# Engineering an antibody Fv against a DUF6894 protein

The target is a DUF6894 domain-containing protein from *Bradyrhizobium*.

Target sequence, possibly a single domain: MTRYFFDIQSGRDCFADEEGLELPNQKAAEIEAMQTLLGIARDSILGDQRPDMSVEVRSATERLFCAALVYRTPGTRQ

Starting Fv, with heavy (H:) and light (L:) chains each numbered sequentially: VH: EVQLVESGGGLVQPGRSLRLSCTASGFTFSWFAMDWVRQAPGKGLEWVAEINTRSDDYHTEYAESVKGRFTISRDDSKSIVYLQMNSLRTEDTALYYCTRHNTPTFILTASRELAVWGKGTTVTVSS VL: DIQMTQSPSSVSASVGDRVTITCRASQSISDYLNWYQQKPGKAPKLLIYKASNLKSGVPSRFSGSGSGTDFTLTISSLQPEDFASYFCQQSYTYPWTFGGGTKVEME

Predicted starting complex, target first:
Amino acid sequence: MTRYFFDIQSGRDCFADEEGLELPNQKAAEIEAMQTLLGIARDSILGDQRPDMSVEVRSATERLFCAALVYRTPGTRQ
Amino acid sequence: EVQLVESGGGLVQPGRSLRLSCTASGFTFSWFAMDWVRQAPGKGLEWVAEINTRSDDYHTEYAESVKGRFTISRDDSKSIVYLQMNSLRTEDTALYYCTRHNTPTFILTASRELAVWGKGTTVTVSS
Amino acid sequence: DIQMTQSPSSVSASVGDRVTITCRASQSISDYLNWYQQKPGKAPKLLIYKASNLKSGVPSRFSGSGSGTDFTLTISSLQPEDFASYFCQQSYTYPWTFGGGTKVEME
Repeated sequence: MTRYFFDIQSGRDCFADEEGLELPNQKAAEIEAMQTLLGIARDSILGDQRPDMSVEVRSATERLFCAALVYRTPGTRQ
Repeated sequence: EVQLVESGGGLVQPGRSLRLSCTASGFTFSWFAMDWVRQAPGKGLEWVAEINTRSDDYHTEYAESVKGRFTISRDDSKSIVYLQMNSLRTEDTALYYCTRHNTPTFILTASRELAVWGKGTTVTVSS
Repeated sequence: DIQMTQSPSSVSASVGDRVTITCRASQSISDYLNWYQQKPGKAPKLLIYKASNLKSGVPSRFSGSGSGTDFTLTISSLQPEDFASYFCQQSYTYPWTFGGGTKVEME
């Protein structure tokens, strides 16, 4: 069991996870991050927004990975 | 800094109405379910009402003692939660706290404990 | 509705004492039991969530245990700032309900 922290960003909105969650391994943390990302996406659609959004996953000591969702239209620079 | 500031309390006669407001700051208001909890003088805590987020279709729940008389609502653009209190009774006399859930509602491990509390606003219902 | 029975209603204790407060639910609430501290004239403060998880910034002398219907809050060595009222609360099913509270006061 390792404690993983899930920091959320959606456009300018953010939530820094101070509590974390005990999970058995990184695969479990990846699943949690992806499902959280889907929840943020649903909330954004219901608020008529399509920002870039991410869930950054870290342990107590290091950054581990980031799950992100990006909406782009053809011809978008950057 | 995360803050909740209640207002709108006062002295009113039984049968009258009062609207409480709670202004939130320092966090993304639209991500969190919000509750009202009250405490009568010298008494314990009583949950009053909850309003969820747009992700849960702004679902509301009420304590039986206030159902039909009180209406909780929110304005995500202003970061305000309201409690409209109609047909007030003397037993509604209490300090009313605005509270926020611990986590955003859309995470799978979302928790419903009341992690952020305001200082409260006093409602006194008497003749 | 789930009734939360909290005991004792008050306890007289001295600094350094071990204080144990119990909370019993009228039906199983799994681990959806939270503990709050309230000092006179102040708003409640979340101490413990989901029976045993210590809220960030809460001293480690506080601990929670239990699941199902029987829950315990323990203060391992009482400090002067711990004289307060303590409330349990279930967040398993609506309506959320609180225990009647336990006042921890100086002997």

The structures and binding effects described here are plausible, but all are computed rather than measured.

## CDR-H3 and its neighbours

The first candidate carries H:p.Pro104Met, replacing a CDR-H3 proline that rests against target Phe15. It comes out behind in the prediction, so the starting Fv remains the reference, the best design so far. Methionine reaches target Ile8 as well as Phe15, but H:Trp31 loses target Cys14 and Phe15. The longer side chain may crowd the tryptophan.

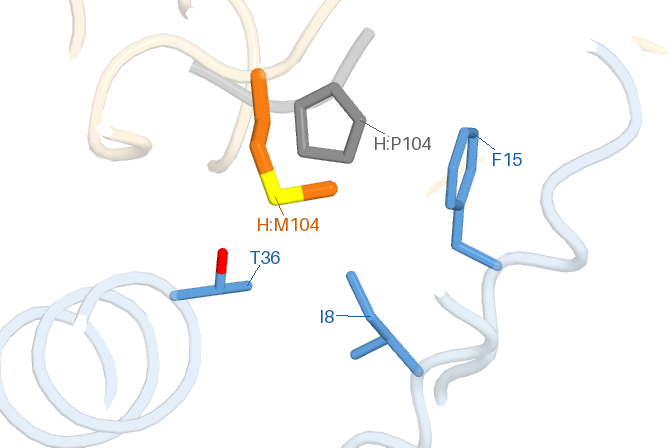
H:p.Pro104Met, with the old side chain in gray, the new one in orange, and target Ile8, Phe15 and Thr36 in blue. Only one of the repeated predictions is pictured each time, with dashes for its possible hydrogen bonds; the description keeps to bonds found in a majority of the models.

The next candidate combines H:p.Ser55Asp and H:p.Phe106Tyr. On the target helix, the serine hydrogen-bonds to Arg42 and Asp43, while the phenylalanine covers Gly39 and Ile40. In the prediction, the pair comes out behind. Aspartate gains a salt bridge to target Arg42 but loses the bond to Asp43, which now bonds to the tyrosine. Repulsion between the aspartates is possible, although either mutation could be responsible.

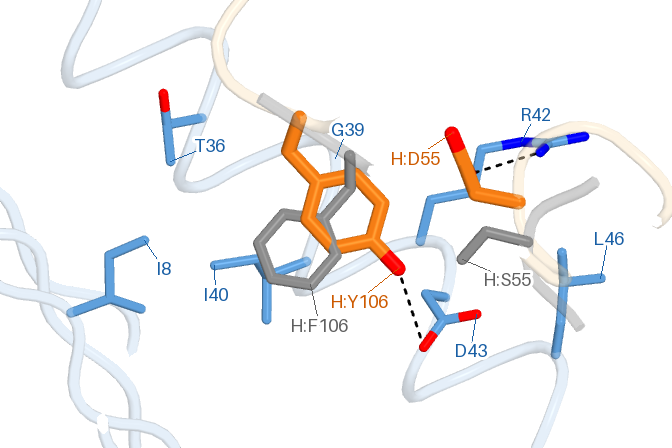
H:p.Ser55Asp and H:p.Phe106Tyr beside target Gly39, Ile40, Arg42 and Asp43.

H:p.Thr28Tyr with H:p.Phe106Leu alters a CDR-H1 contact with target Asp13 and the same ring over Gly39 and Ile40. This candidate comes out behind in the prediction. It cannot be placed reliably on the target, so no contacts explain the result.

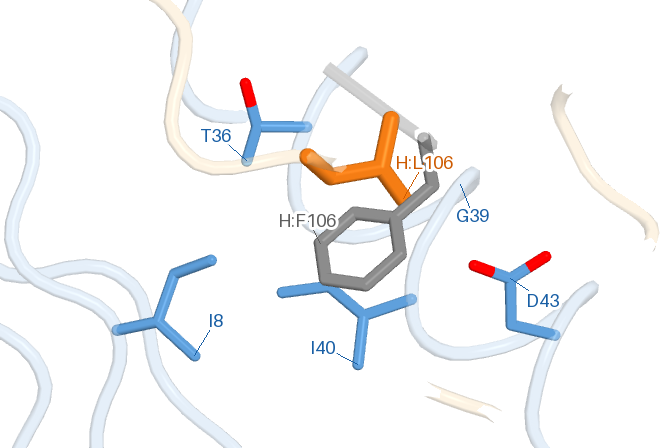
H:p.Phe106Leu near target Thr36, Gly39 and Ile40.

H:p.Thr105Val exchanges a hydroxyl for a methyl group at a CDR-H3 position with no persistent target contact. It comes out ahead in the prediction and becomes the reference. Valine also stays clear of the target, while L:Lys55 settles against its salt-bridge partner, target Glu19. The contacts explain little, though an effect on loop shape is conceivable.

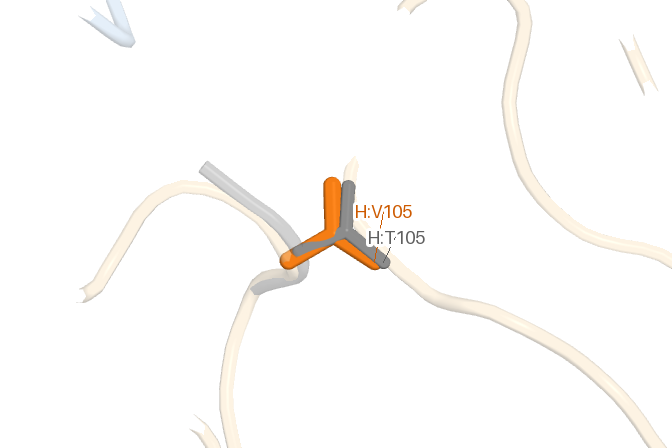
H:p.Thr105Val, with no target residue near enough to draw.

On this background, H:p.Phe106Tyr alone adds a hydroxyl to the ring over target Gly39 and Ile40. The prediction puts it about level, and the reference keeps phenylalanine. Tyrosine hydrogen-bonds to target Asp43 and, through its backbone, to Thr36. However, H:Arg54 loses its salt bridge to Asp43 and H:Ser55 its hydrogen bond, suggesting that the carboxylate merely trades partners.

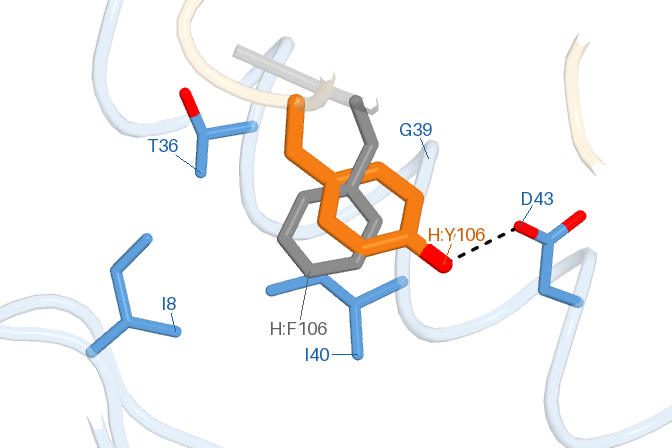
H:p.Phe106Tyr with target Thr36, Gly39, Ile40 and Asp43.

H:p.Ser55Leu and H:p.Phe106Trp enlarge both the serine bonded to target Asp43 and the ring over Gly39 and Ile40. Together they come out far behind in the prediction. Leucine leans on target Arg42 without that bond, and tryptophan extends to target Ile8 and Thr36. The lost polar partner, the added bulk or both may outweigh the wider contact.

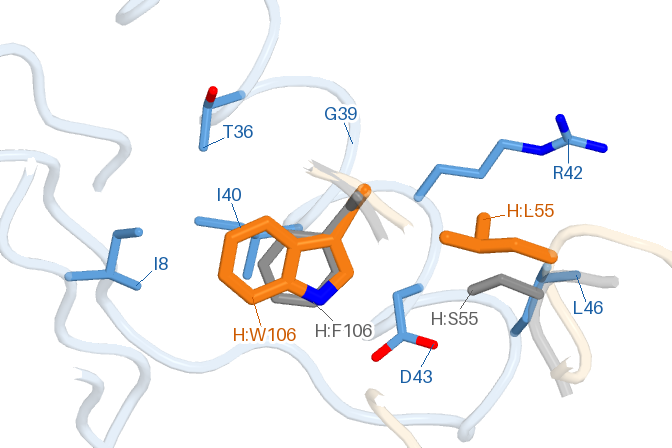
H:p.Ser55Leu and H:p.Phe106Trp among target Ile8, Thr36, Gly39, Ile40, Arg42 and Asp43.

## CDR-H1 on the strands, CDR-H2 on the helix

H:p.Trp31Leu replaces an indole that spans target strand residues Ile8, Ser10, Asp13, Cys14 and Phe15. The candidate comes out far behind in the prediction, with no dependable bound arrangement. Leucine is probably unable to cover this broad surface.

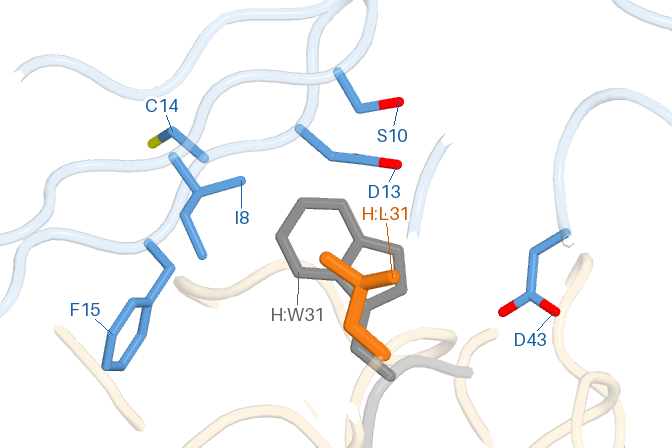
H:p.Trp31Leu against target Ile8, Ser10, Asp13, Cys14 and Phe15.

At the adjacent position, H:p.Phe32Thr changes a ring that touches target Phe15. In the prediction, it comes out far behind the reference. Threonine makes no lasting contact, and new CDR-H3 contacts with target Glu32 and Thr36 do not compensate. The pairing of the two aromatic rings appears important.

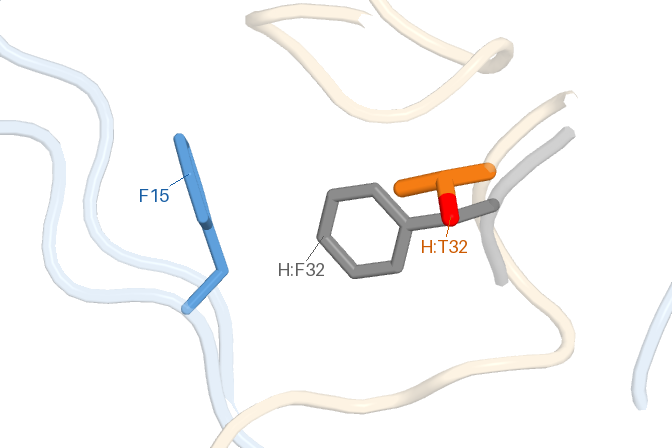
H:p.Phe32Thr beside target Phe15.

H:p.Arg54Pro replaces a CDR-H2 arginine that touches target Leu46 and holds Asp43 by both a salt bridge and a hydrogen bond to its backbone. Proline comes out far behind in the prediction. It keeps none of these interactions, although H:Ser55 now lies against Asp43. Losing the charged side chain is the likely cause, and proline may also distort the loop.

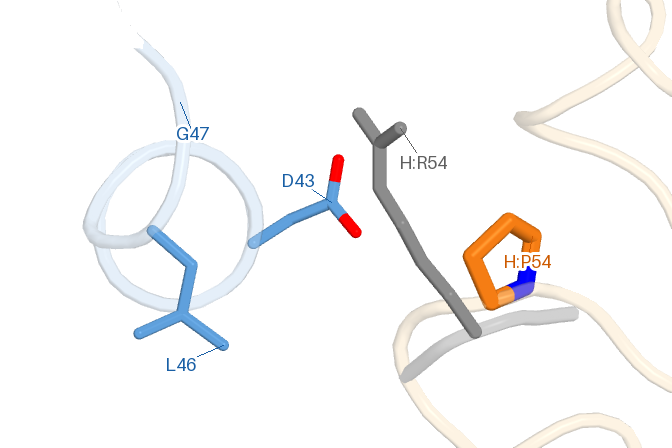
H:p.Arg54Pro near target Asp43, Leu46 and Gly47.

## CDR-H3 between the target's loop and helix

H:p.Leu108His changes a residue that only grazes target Glu32. This candidate comes out ahead in the prediction, and histidine joins H:Val105 in the reference. The imidazole nestles against target Phe6, Gly20 and Leu21 and hydrogen-bonds to Asp17. A polar ring seems to suit this mixture of hydrophobic and acidic groups.

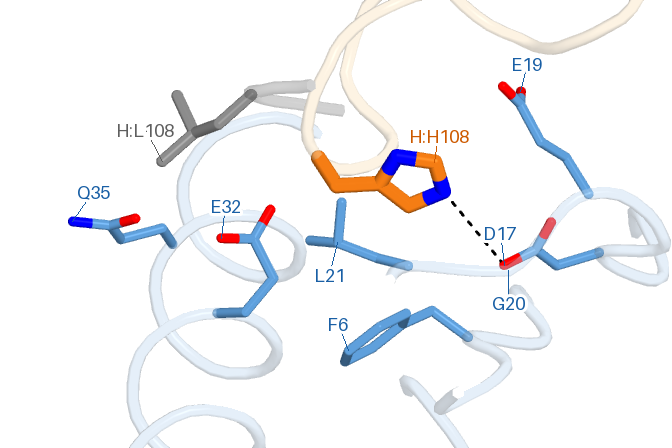
H:p.Leu108His with target Phe6, Asp17, Gly20, Leu21 and Glu32.

H:p.Phe106Tyr is applied to the new reference, where phenylalanine touches target Ile8, Gly39, Ile40 and Asp43. Here it comes out behind in the prediction. Tyrosine again bonds to Asp43 but leaves Ile8, while H:Ser55 and H:His108 lose their bonds to target Asp43 and Asp17, respectively. As before, the hydroxyl seems to gain its bond at the expense of others.

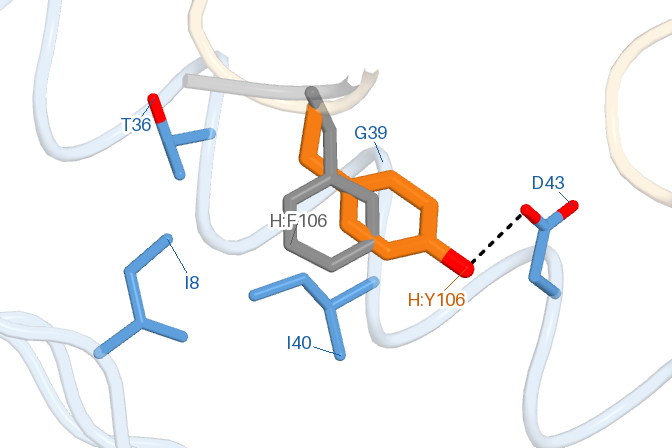
H:p.Phe106Tyr beside target Ile8, Gly39, Ile40 and Asp43.

H:p.His108Pro replaces the ring that meets target Phe6, Asp17, Gly20 and Leu21. The prediction has it coming out behind. Proline retains Phe6 but otherwise turns to target Glu32 and Thr36, and H:Ile107 loses target Ile8. Proline cannot donate a hydrogen bond to Asp17, which probably contributes.

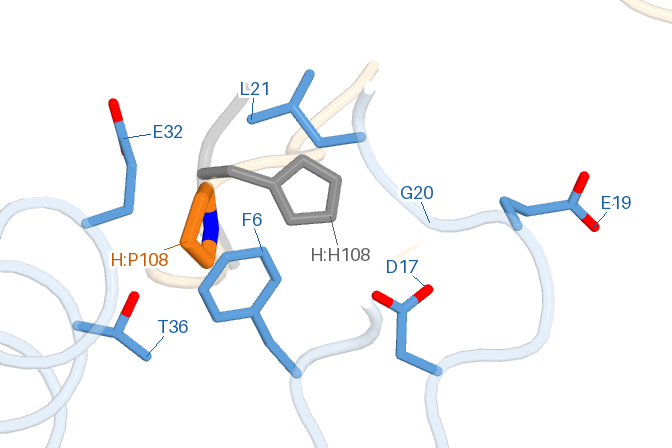
H:p.His108Pro among target Phe6, Asp17, Glu32 and Thr36.

## The strand surface and the end of the helix

H:p.Trp31Tyr puts a different aromatic residue where tryptophan covers target Ile8, Ser10 and Asp13 through Phe15. It comes out far behind in the prediction. Tyrosine only skims the target, H:Thr103 loses target Phe15, and H:His108 loses its bond to target Asp17. Together with the leucine result, this suggests that the site needs the full breadth of an indole.

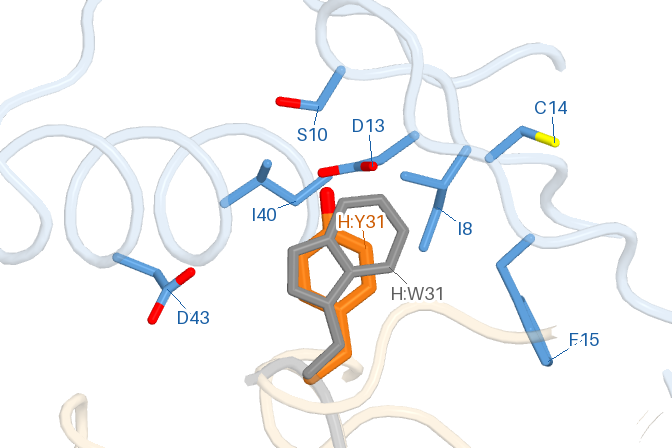
H:p.Trp31Tyr with target Ile8, Ser10, Asp13, Cys14 and Phe15.

H:p.Arg54Asn substitutes a neutral amide for the arginine that engages target Asp43, Leu46 and Gly47. In the prediction, this candidate comes out far behind. Asparagine keeps only Leu46, and H:Ser55 loses its bonds to target Arg42 and Asp43. As with proline, arginine's reach and charge appear to be what is missing.

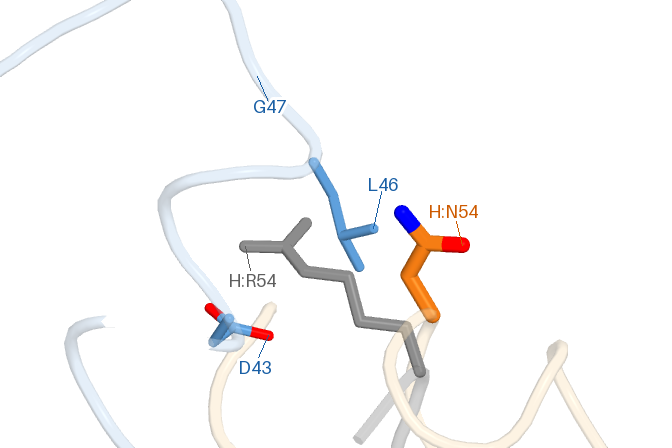
H:p.Arg54Asn near target Asp43, Leu46 and Gly47.

## The C-terminal side of CDR-H3 and peripheral sites

H:p.His108Arg places a long, positive side chain where histidine bonds to target Asp17 and touches Phe6, Gly20 and Leu21. It comes out roughly even in the prediction, so histidine stays. Arginine gives up those contacts for a salt bridge with target Glu32, apparently a comparable way to use this acidic neighbourhood.

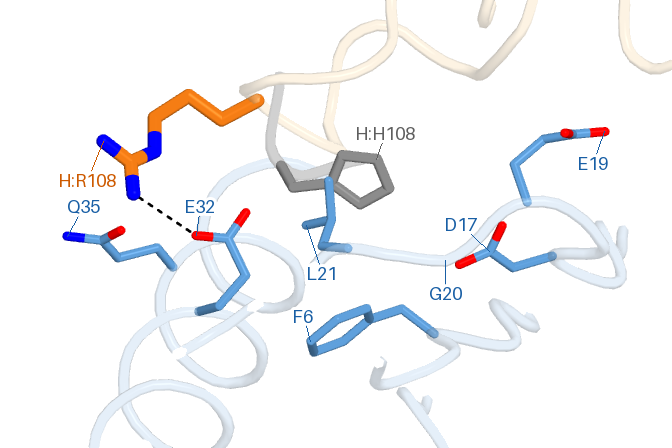
H:p.His108Arg with target Phe6, Asp17, Leu21 and Glu32.

H:p.Thr109Gly and H:p.Leu114Met change a threonine that brushes target Glu32 and a leucine with no stable target contact. The pair comes out ahead in the prediction, and both enter the reference. Neither residue gains a contact, but H:Pro104 reaches target Ile8 as H:Ile107 leaves it, and the H:Phe106 backbone bonds to target Thr36. The loop may be reseating itself, though neither mutation can be credited alone.

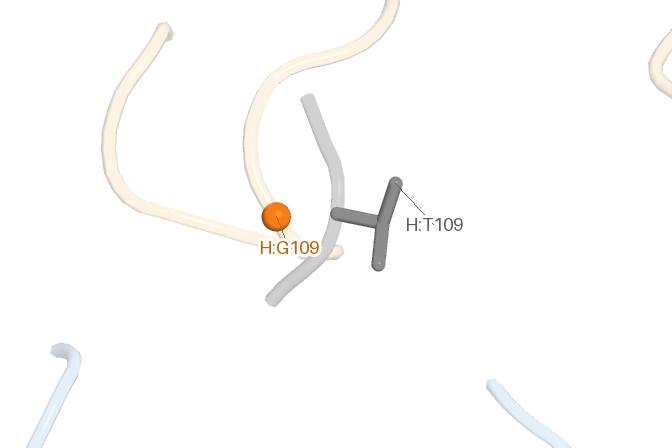
H:p.Thr109Gly, with no target residue close enough to show.

H:p.Asp56Lys with H:p.His108Ile reverses a CDR-H2 charge that has no steady target partner and replaces the histidine contacting target Asp17, Glu19, Gly20 and Leu21. The combination comes out far behind in the prediction. Lysine finds no partner, while isoleucine shifts to target Gln35 and a backbone bond with Glu32. H:Ser55 loses its bond to target Asp43, and H:Ile107 trades target Phe15 and Thr36 for Ile8. A penalty for a nonpolar residue at H:108 would fit the other variants, but the charge reversal may also matter.

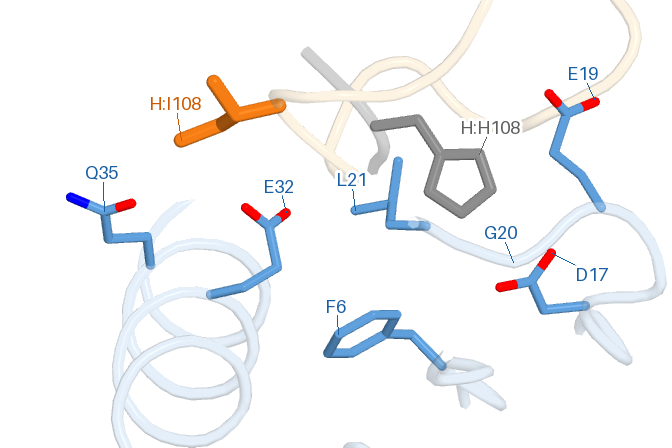
H:p.His108Ile among target Asp17, Glu19, Gly20, Leu21, Glu32 and Gln35.

## The whole interface

The best design carries H:p.Thr105Val, H:p.Leu108His, H:p.Thr109Gly and H:p.Leu114Met. It comes out far ahead of the starting Fv in the prediction, with a confidently modelled interface.

Final sequence: VH: EVQLVESGGGLVQPGRSLRLSCTASGFTFSWFAMDWVRQAPGKGLEWVAEINTRSDDYHTEYAESVKGRFTISRDDSKSIVYLQMNSLRTEDTALYYCTRHNTPVFIHGASREMAVWGKGTTVTVSS VL: DIQMTQSPSSVSASVGDRVTITCRASQSISDYLNWYQQKPGKAPKLLIYKASNLKSGVPSRFSGSGSGTDFTLTISSLQPEDFASYFCQQSYTYPWTFGGGTKVEME

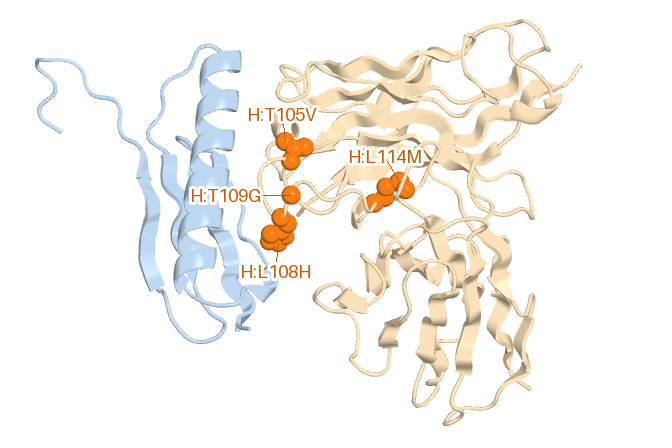
The final complex, with the target in pale blue, the Fv in pale orange and the mutated side chains as orange spheres.

On the target's strands, the predictions favor a broad indole at H:31 and an aromatic ring at H:32, with compact H:Pro104 and hydrophobic H:Ile107 also gathered around target Phe15. On the helix, they favor long, positive H:Arg54 and small, polar H:Ser55 at target Asp43, and phenylalanine at H:106 over target Gly39 and Ile40. At H:108 they favor a side chain that can pair with a target acid, either histidine with Asp17 or arginine with Glu32. L:Tyr49, L:Lys55 and L:Ser56 hold target Glu19, although no candidate tests them.

The predictions argue against shrinking H:Trp31, H:Phe32 or H:Arg54, placing a nonpolar residue at H:108, or adding a hydrogen bond that displaces existing ones. The predicted gains come from CDR-H3 positions that begin with little or no target contact.